Nanobody side chains against a bacterial cytokinin riboside 5'-monophosphate phosphoribohydrolase

This site on bacterial cytokinin riboside 5'-monophosphate phosphoribohydrolase poses a mixed chemical problem. It combines nonpolar helix surfaces, a strand with backbone groups available for hydrogen bonding, and acidic and basic side chains lying close together. A binder has to cover the nonpolar parts while compensating any polar groups it takes away from water. All structures and binding effects here are predicted by computation, and none comes from an experiment.

Target sequence: MAELKSLCVFCGSKSGDDGQFGETARALGEALAKNGTELVYGGGEKGLMGITASAARDAGGEVYGVIPRFLTEIEGILEDIHHEVVETMHERKMLMFDRSDAICALPGGIGTLEEIVELLSWRRLNLHRKPLILCNVEGYWHPFVTLLQHMVDRGFADPELMTDIVEVDGVEGVIPAATDRLLRHRV

Starting nanobody: EVQLVESGGGLVQPGGSLRLSCAASGFTVSDVWMSWVRQAPGKGLEWIGEILYNGNTNYNPSLKSLVTISRDNSKNTLYLQMNSLRAEDTATYYCTAMVNDGYGMYVLKFYWGQGTTVTVSS

Numbering runs sequentially along each chain, without an antibody scheme. Every substitution is in the nanobody, and each design is compared with the baseline, meaning the best design up to that point.

1. With proline in place of Tyr103 in CDR3, predicted affinity falls. The tyrosine rests against the target's His142 and Val145 and makes a backbone hydrogen bond with target Glu167, whereas the variant has no reliable binding pose. Proline removes the ring and restricts the backbone, so it may distort the loop. Tyr103 stays.

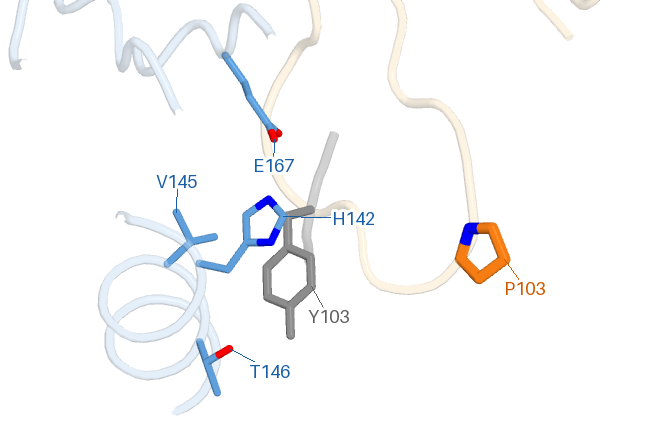
Proline (orange) in place of Tyr103 (gray), overlaid on the baseline pose, with target His142, Val145, Thr146 and Glu167 in blue. Only one of the repeated predictions is pictured each time, with dashes for its possible hydrogen bonds; some don't hold up in repeat predictions, and the text doesn't count them.

2. Aspartate in place of Trp33 in CDR1, together with leucine in place of Tyr106 in CDR3, greatly improves the modelled interface. Trp33 lies against target Arg181, while the aspartate forms a salt bridge with target Arg186. The nanobody's Glu50 also gains one with target Arg184. Leu106 keeps the tyrosine's contacts with target Pro159 and Met162, gives up Val152, and meets Gln149 through a backbone hydrogen bond. A better charge match to the arginines is a plausible cause, though this design alone cannot divide the credit. Both substitutions enter the baseline.

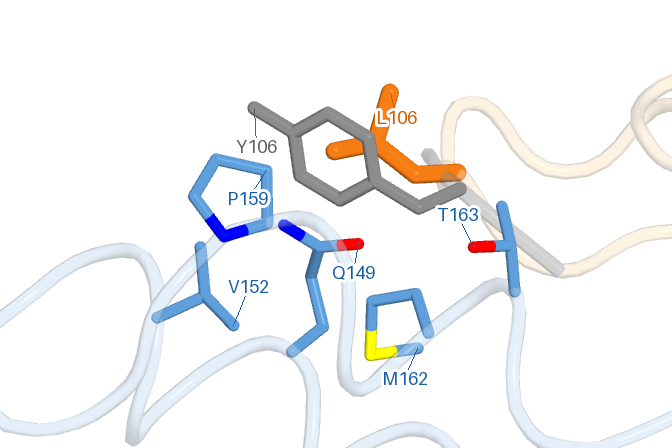
Leucine in place of Tyr106, near target Gln149, Val152, Pro159 and Met162.

3. Tryptophan in place of Glu50 in CDR2 comes with arginine in place of Thr96 in CDR3, and predicted affinity falls sharply. In the baseline, Glu50 pairs with target Arg184 and Thr96 hydrogen-bonds to target Asp180. The variant cannot be placed with confidence. Added bulk or a more positive surface facing the target's arginines could be responsible, and neither substitution is kept.

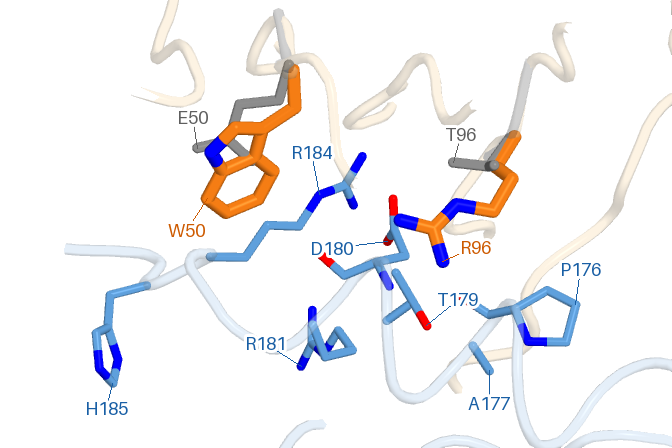
Tryptophan in place of Glu50 and arginine in place of Thr96, overlaid on the baseline pose near target Asp180, Arg181 and Arg184.

4. On its own, arginine in place of Thr96 is expected to hurt badly. An arginine could in principle pair with target Asp180, the threonine's partner, but no dependable pose emerges. The long side chain probably lacks room, and it is enough to do the damage with the nanobody's Glu50 intact. The baseline stands.

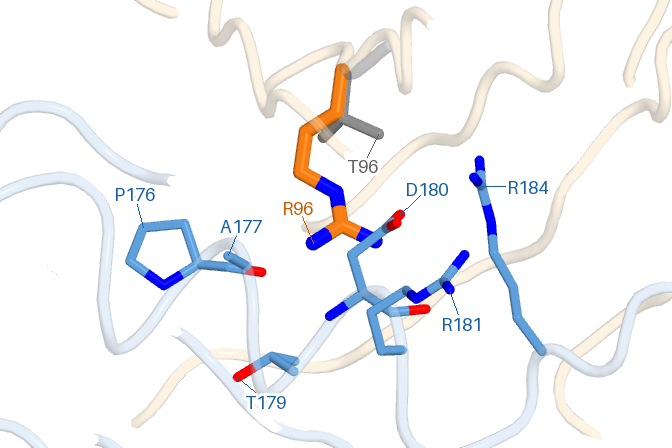
Arginine in place of Thr96, overlaid on the baseline pose beside target Pro176, Asp180 and Arg184.

5. Valine in place of Phe110 in CDR3 makes the modelled interface deteriorate severely. The phenylalanine covers target Pro176, Ala177 and Asp180 while its backbone bonds to that of target Glu167, tying a helix and a strand to one nanobody residue. With valine the pose is uncertain, perhaps because a short, branched side chain cannot fill the ring's space. Phe110 stays.

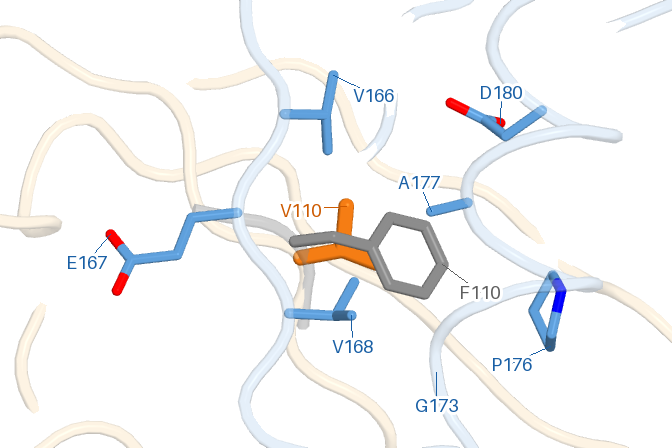
Valine in place of Phe110, with target Glu167, Pro176, Ala177 and Asp180.

6. With tyrosine in place of Asp33, predicted affinity falls steeply. The salt bridge to target Arg186 disappears, and the tyrosine only grazes target Arg184. Taken with the earlier tryptophan, this suggests that a small acid suits this basic neighborhood better than an aromatic ring. Asp33 is retained.

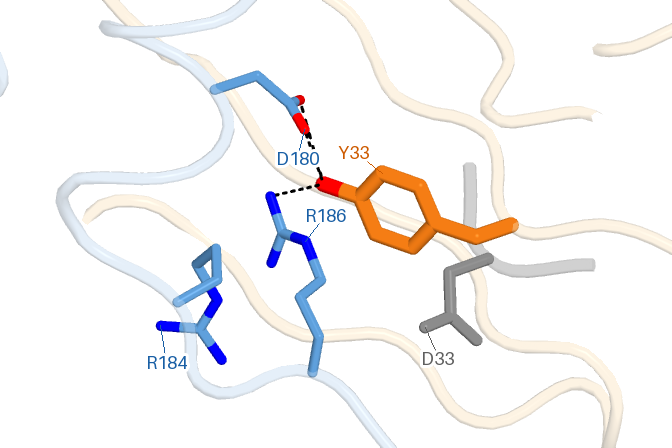
Tyrosine in place of Asp33, near target Asp180, Arg184 and Arg186.

7. Tyrosine in place of Thr96 is expected to hurt a great deal. The threonine's hydrogen bond to target Asp180 gives way to a model with no trustworthy placement. Since a neutral ring and a charged arginine both fare poorly, size is the likely common problem. Thr96 stays.

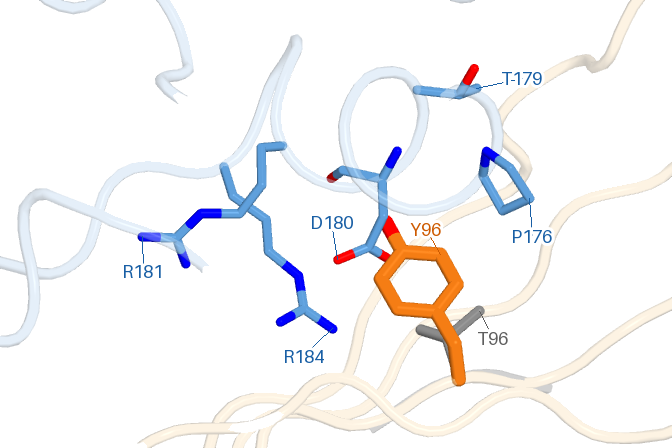
Tyrosine in place of Thr96, overlaid on the baseline pose near target Pro176, Thr179 and Asp180.

8. Glycine in place of Ser35 in CDR1, plus valine in place of Leu108 in CDR3, leaves predicted affinity about level. Glycine gives up the serine's hydrogen bond to target Asp180. Valine contacts target Val166 where leucine contacts Thr163, and the backbone bond to target Glu167 survives. Both positions seem tolerant, although opposing effects could be cancelling. The baseline is unchanged.

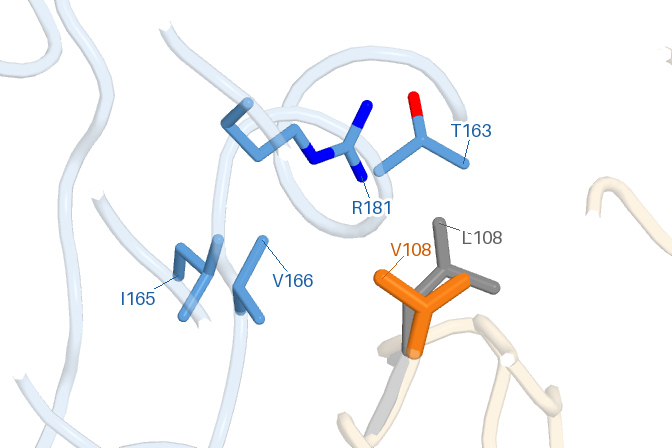
Valine in place of Leu108, with target Thr163, Ile165, Val166 and Arg181.

9. Putting tyrosine back in place of Leu106 makes little difference to predicted affinity. Either side chain lies against target Pro159 and Met162, and the backbone hydrogen bond with target Gln149 passes to the nanobody's Met105. This reversal points to Asp33 as the main source of the gain in design 2. The nanobody's Thr96 also loses its bond to target Asp180 without evident cost, suggesting that its compactness matters more than that bond. Leu106 remains.

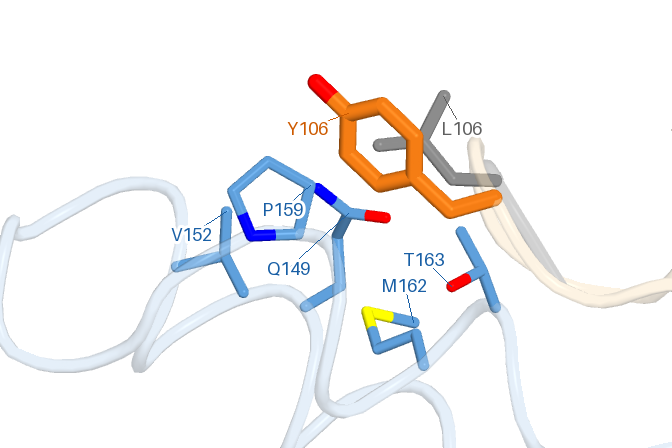
Tyrosine in place of Leu106, near target Gln149, Pro159 and Met162.

10. With proline in place of Phe110, the modelled interface deteriorates drastically, and no convincing pose is found. Proline has neither a ring large enough to cover target Pro176 and Ala177 nor a backbone NH to offer the strand at target Glu167. Valine has that NH and also fares badly, so the lost packing may be sufficient explanation. Phe110 is kept.

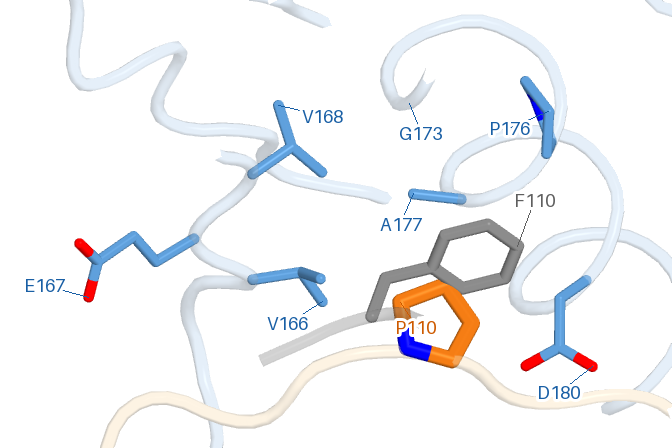
Proline in place of Phe110, with target Glu167, Pro176, Ala177 and Asp180.

11. Threonine in place of Ser35 is expected to hurt. It preserves the hydrogen bond to target Asp180 and adds packing against that residue, so the contacts do not readily explain the result. The extra methyl group may crowd a tight spot. Ser35 stays.

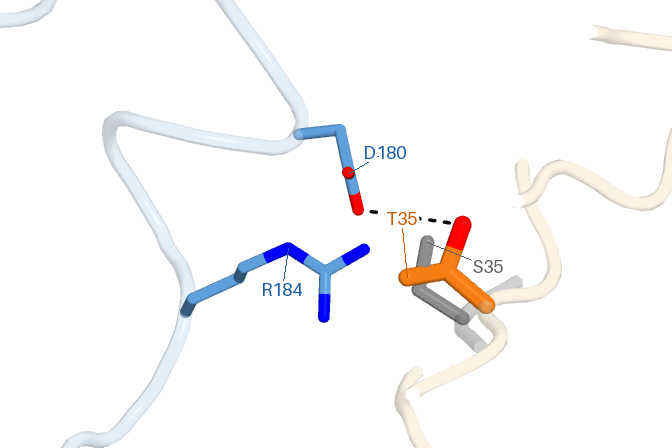
Threonine in place of Ser35, beside target Asp180 and Arg184.

12. With isoleucine in place of Val107 in CDR3, predicted affinity rises. Isoleucine keeps the valine's contacts with target Val145, Ile165 and Glu167 and also reaches Met162. Nearby, the nanobody's Leu106 shifts from target Met162 to Val145, and its Tyr103 gains a hydrogen bond to target Thr146. The added carbon probably fills this largely nonpolar patch more completely. Ile107 joins the baseline.

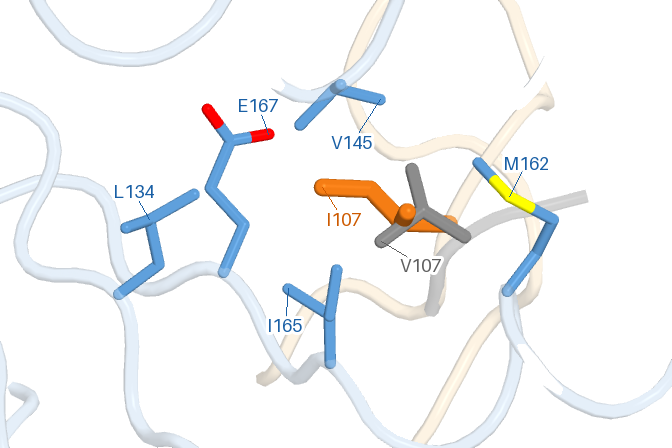
Isoleucine in place of Val107, among target Leu134, Val145, Met162, Ile165 and Glu167.

13. Asparagine in place of Lys109 in CDR3 brings a large fall in predicted affinity. Lysine lies along target Glu167 and forms a salt bridge with Asp169, while asparagine merely brushes those residues and Val168. This acidic stretch appears to need the lysine's charge, its reach, or both. Lys109 stays.

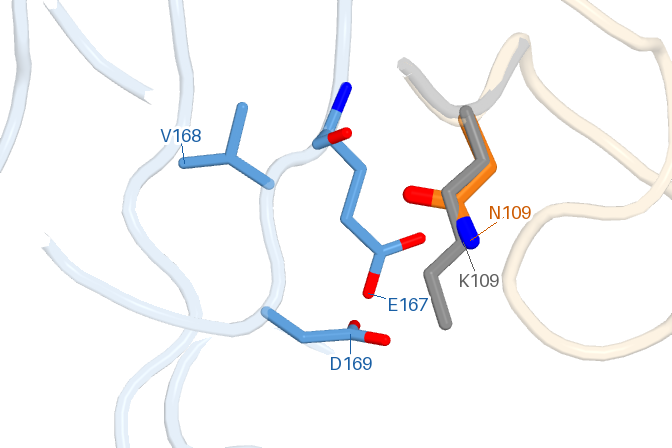
Asparagine in place of Lys109, facing target Glu167, Val168 and Asp169.

14. Glycine in place of Ser35, this time alone, is expected neither to help nor to hurt. The hydrogen bond to target Asp180 goes, leaving only a faint touch on target Arg184. In CDR3, Tyr103 loses contacts while Met105 and Leu106 gain others. The serine's bond therefore looks dispensable, but the baseline keeps Ser35.

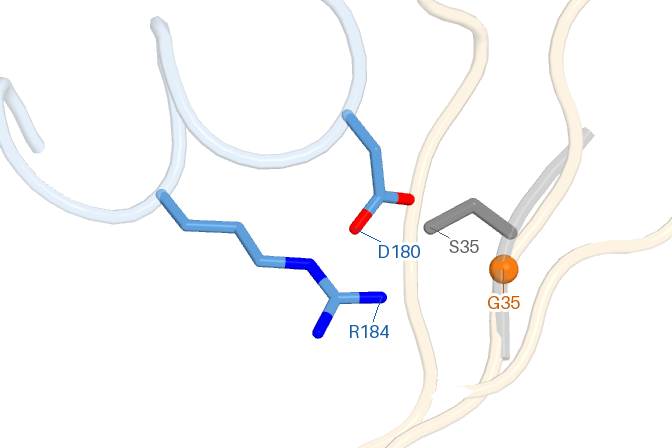
Glycine in place of Ser35, near target Asp180 and Arg184.

15. With lysine in place of Met98 in CDR3, the modelled interface deteriorates greatly. Methionine sits against target Val166 and Arg181. Lysine trades that packing for a salt bridge with target Asp180, but brings its positive charge close to target Arg184, and the nanobody's Tyr103 loses contacts too. Repulsion and lost packing plausibly outweigh the new ion pair. Lysine is not carried forward.

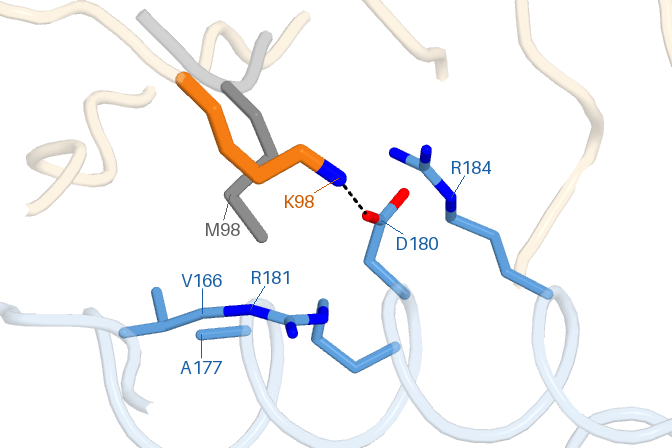
Lysine in place of Met98, with target Val166, Asp180, Arg181 and Arg184.

16. Combining glycine in place of Ser35 with phenylalanine in place of Leu108 leaves predicted affinity essentially unchanged. Glycine again forfeits the bond to target Asp180. The phenylalanine leans on target Thr163 instead of Val166 and maintains the backbone pairing with target Glu167. Position 108 seems to contribute mainly through its backbone, and the baseline stands.

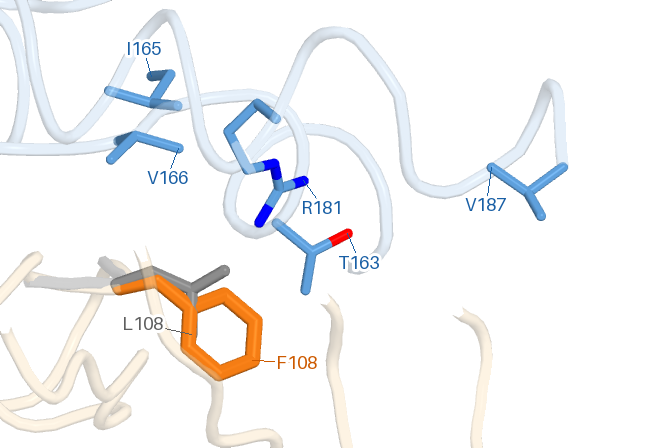
Phenylalanine in place of Leu108, near target Thr163, Ile165 and Val166.

17. Glutamate in place of Met98 improves the modelled interface. It retains the packing against target Val166 and Arg181 and adds salt bridges to Arg181 and Arg184, at the price of sitting near target Asp180. Set beside the lysine result, this suggests that the arginines dominate the local electrostatics. Contacts also shift elsewhere, with the nanobody's Tyr103 losing its hold on target His142, Val145 and Thr146. Glu98 enters the baseline.

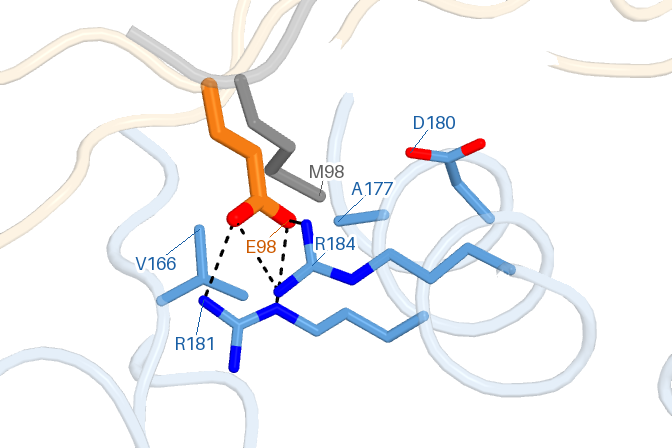
Glutamate in place of Met98, with target Val166, Asp180, Arg181 and Arg184.

18. With proline in place of Leu106 and histidine in place of Leu108, predicted affinity falls. Proline touches target Gln149 and Met162 but loses the backbone hydrogen bond with Gln149 and the contact with Pro159. Histidine keeps the backbone pairing with target Glu167 but not the packing against Thr163. A constrained loop or a more polar side chain could be at fault, and the two effects cannot be separated. Neither substitution is kept.

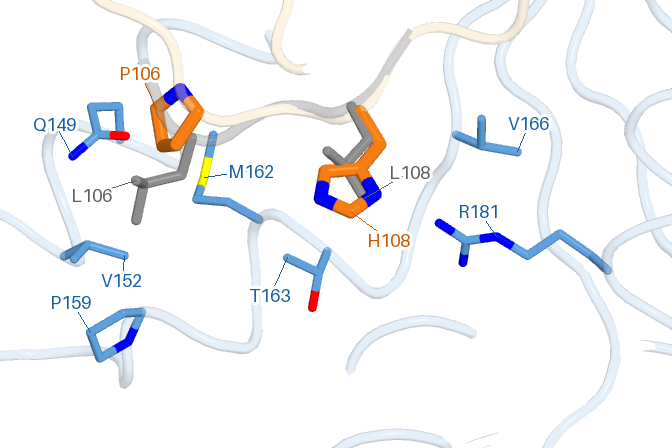
Proline in place of Leu106 and histidine in place of Leu108, near target Gln149, Pro159, Met162 and Thr163.

The best overall is design 17, which differs from the start by Asp33, Glu98, Leu106 and Ile107. Its predicted affinity is far higher than that of the starting nanobody, and its interface is modelled with confidence.

Final nanobody: EVQLVESGGGLVQPGGSLRLSCAASGFTVSDVDMSWVRQAPGKGLEWIGEILYNGNTNYNPSLKSLVTISRDNSKNTLYLQMNSLRAEDTATYYCTAEVNDGYGMLILKFYWGQGTTVTVSS

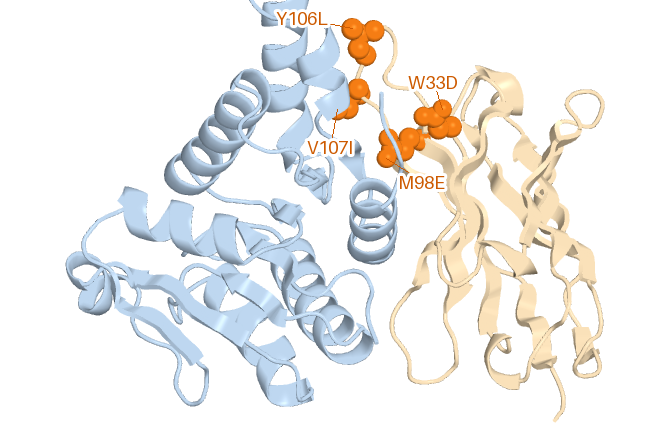
The whole final complex, with the target in pale blue, the nanobody in pale orange and the side chains that differ from the start as orange spheres.

For this target, the predictions favor a CDR3 whose backbone pairs with target Glu167 at nanobody positions 108 and 110, with side chains matched to the surrounding patches. That means phenylalanine at 110 over target Pro176 and Ala177, isoleucine at 107 against target Val145 and Ile165, and lysine at 109 reaching target Asp169. The nanobody's framework residues Leu45, Trp47 and Trp112 add packing, though no design varies them.

Toward the target's arginine-rich end, the predictions favor acids: glutamate at nanobody position 98 and aspartate at 33. Asp33 has no steady contact in the final model, so its value may lie in general charge complementarity more than in a particular salt bridge. Elsewhere the nanobody has some latitude, with leucine or tyrosine at 106, leucine, valine or phenylalanine at 108, and serine or glycine at 35.

The choices expected to hurt are bulky residues at 96, threonine at 35, an aromatic ring at 33, lysine at 98, asparagine at 109, valine or proline at 110, proline at 103, and proline at 106 combined with histidine at 108.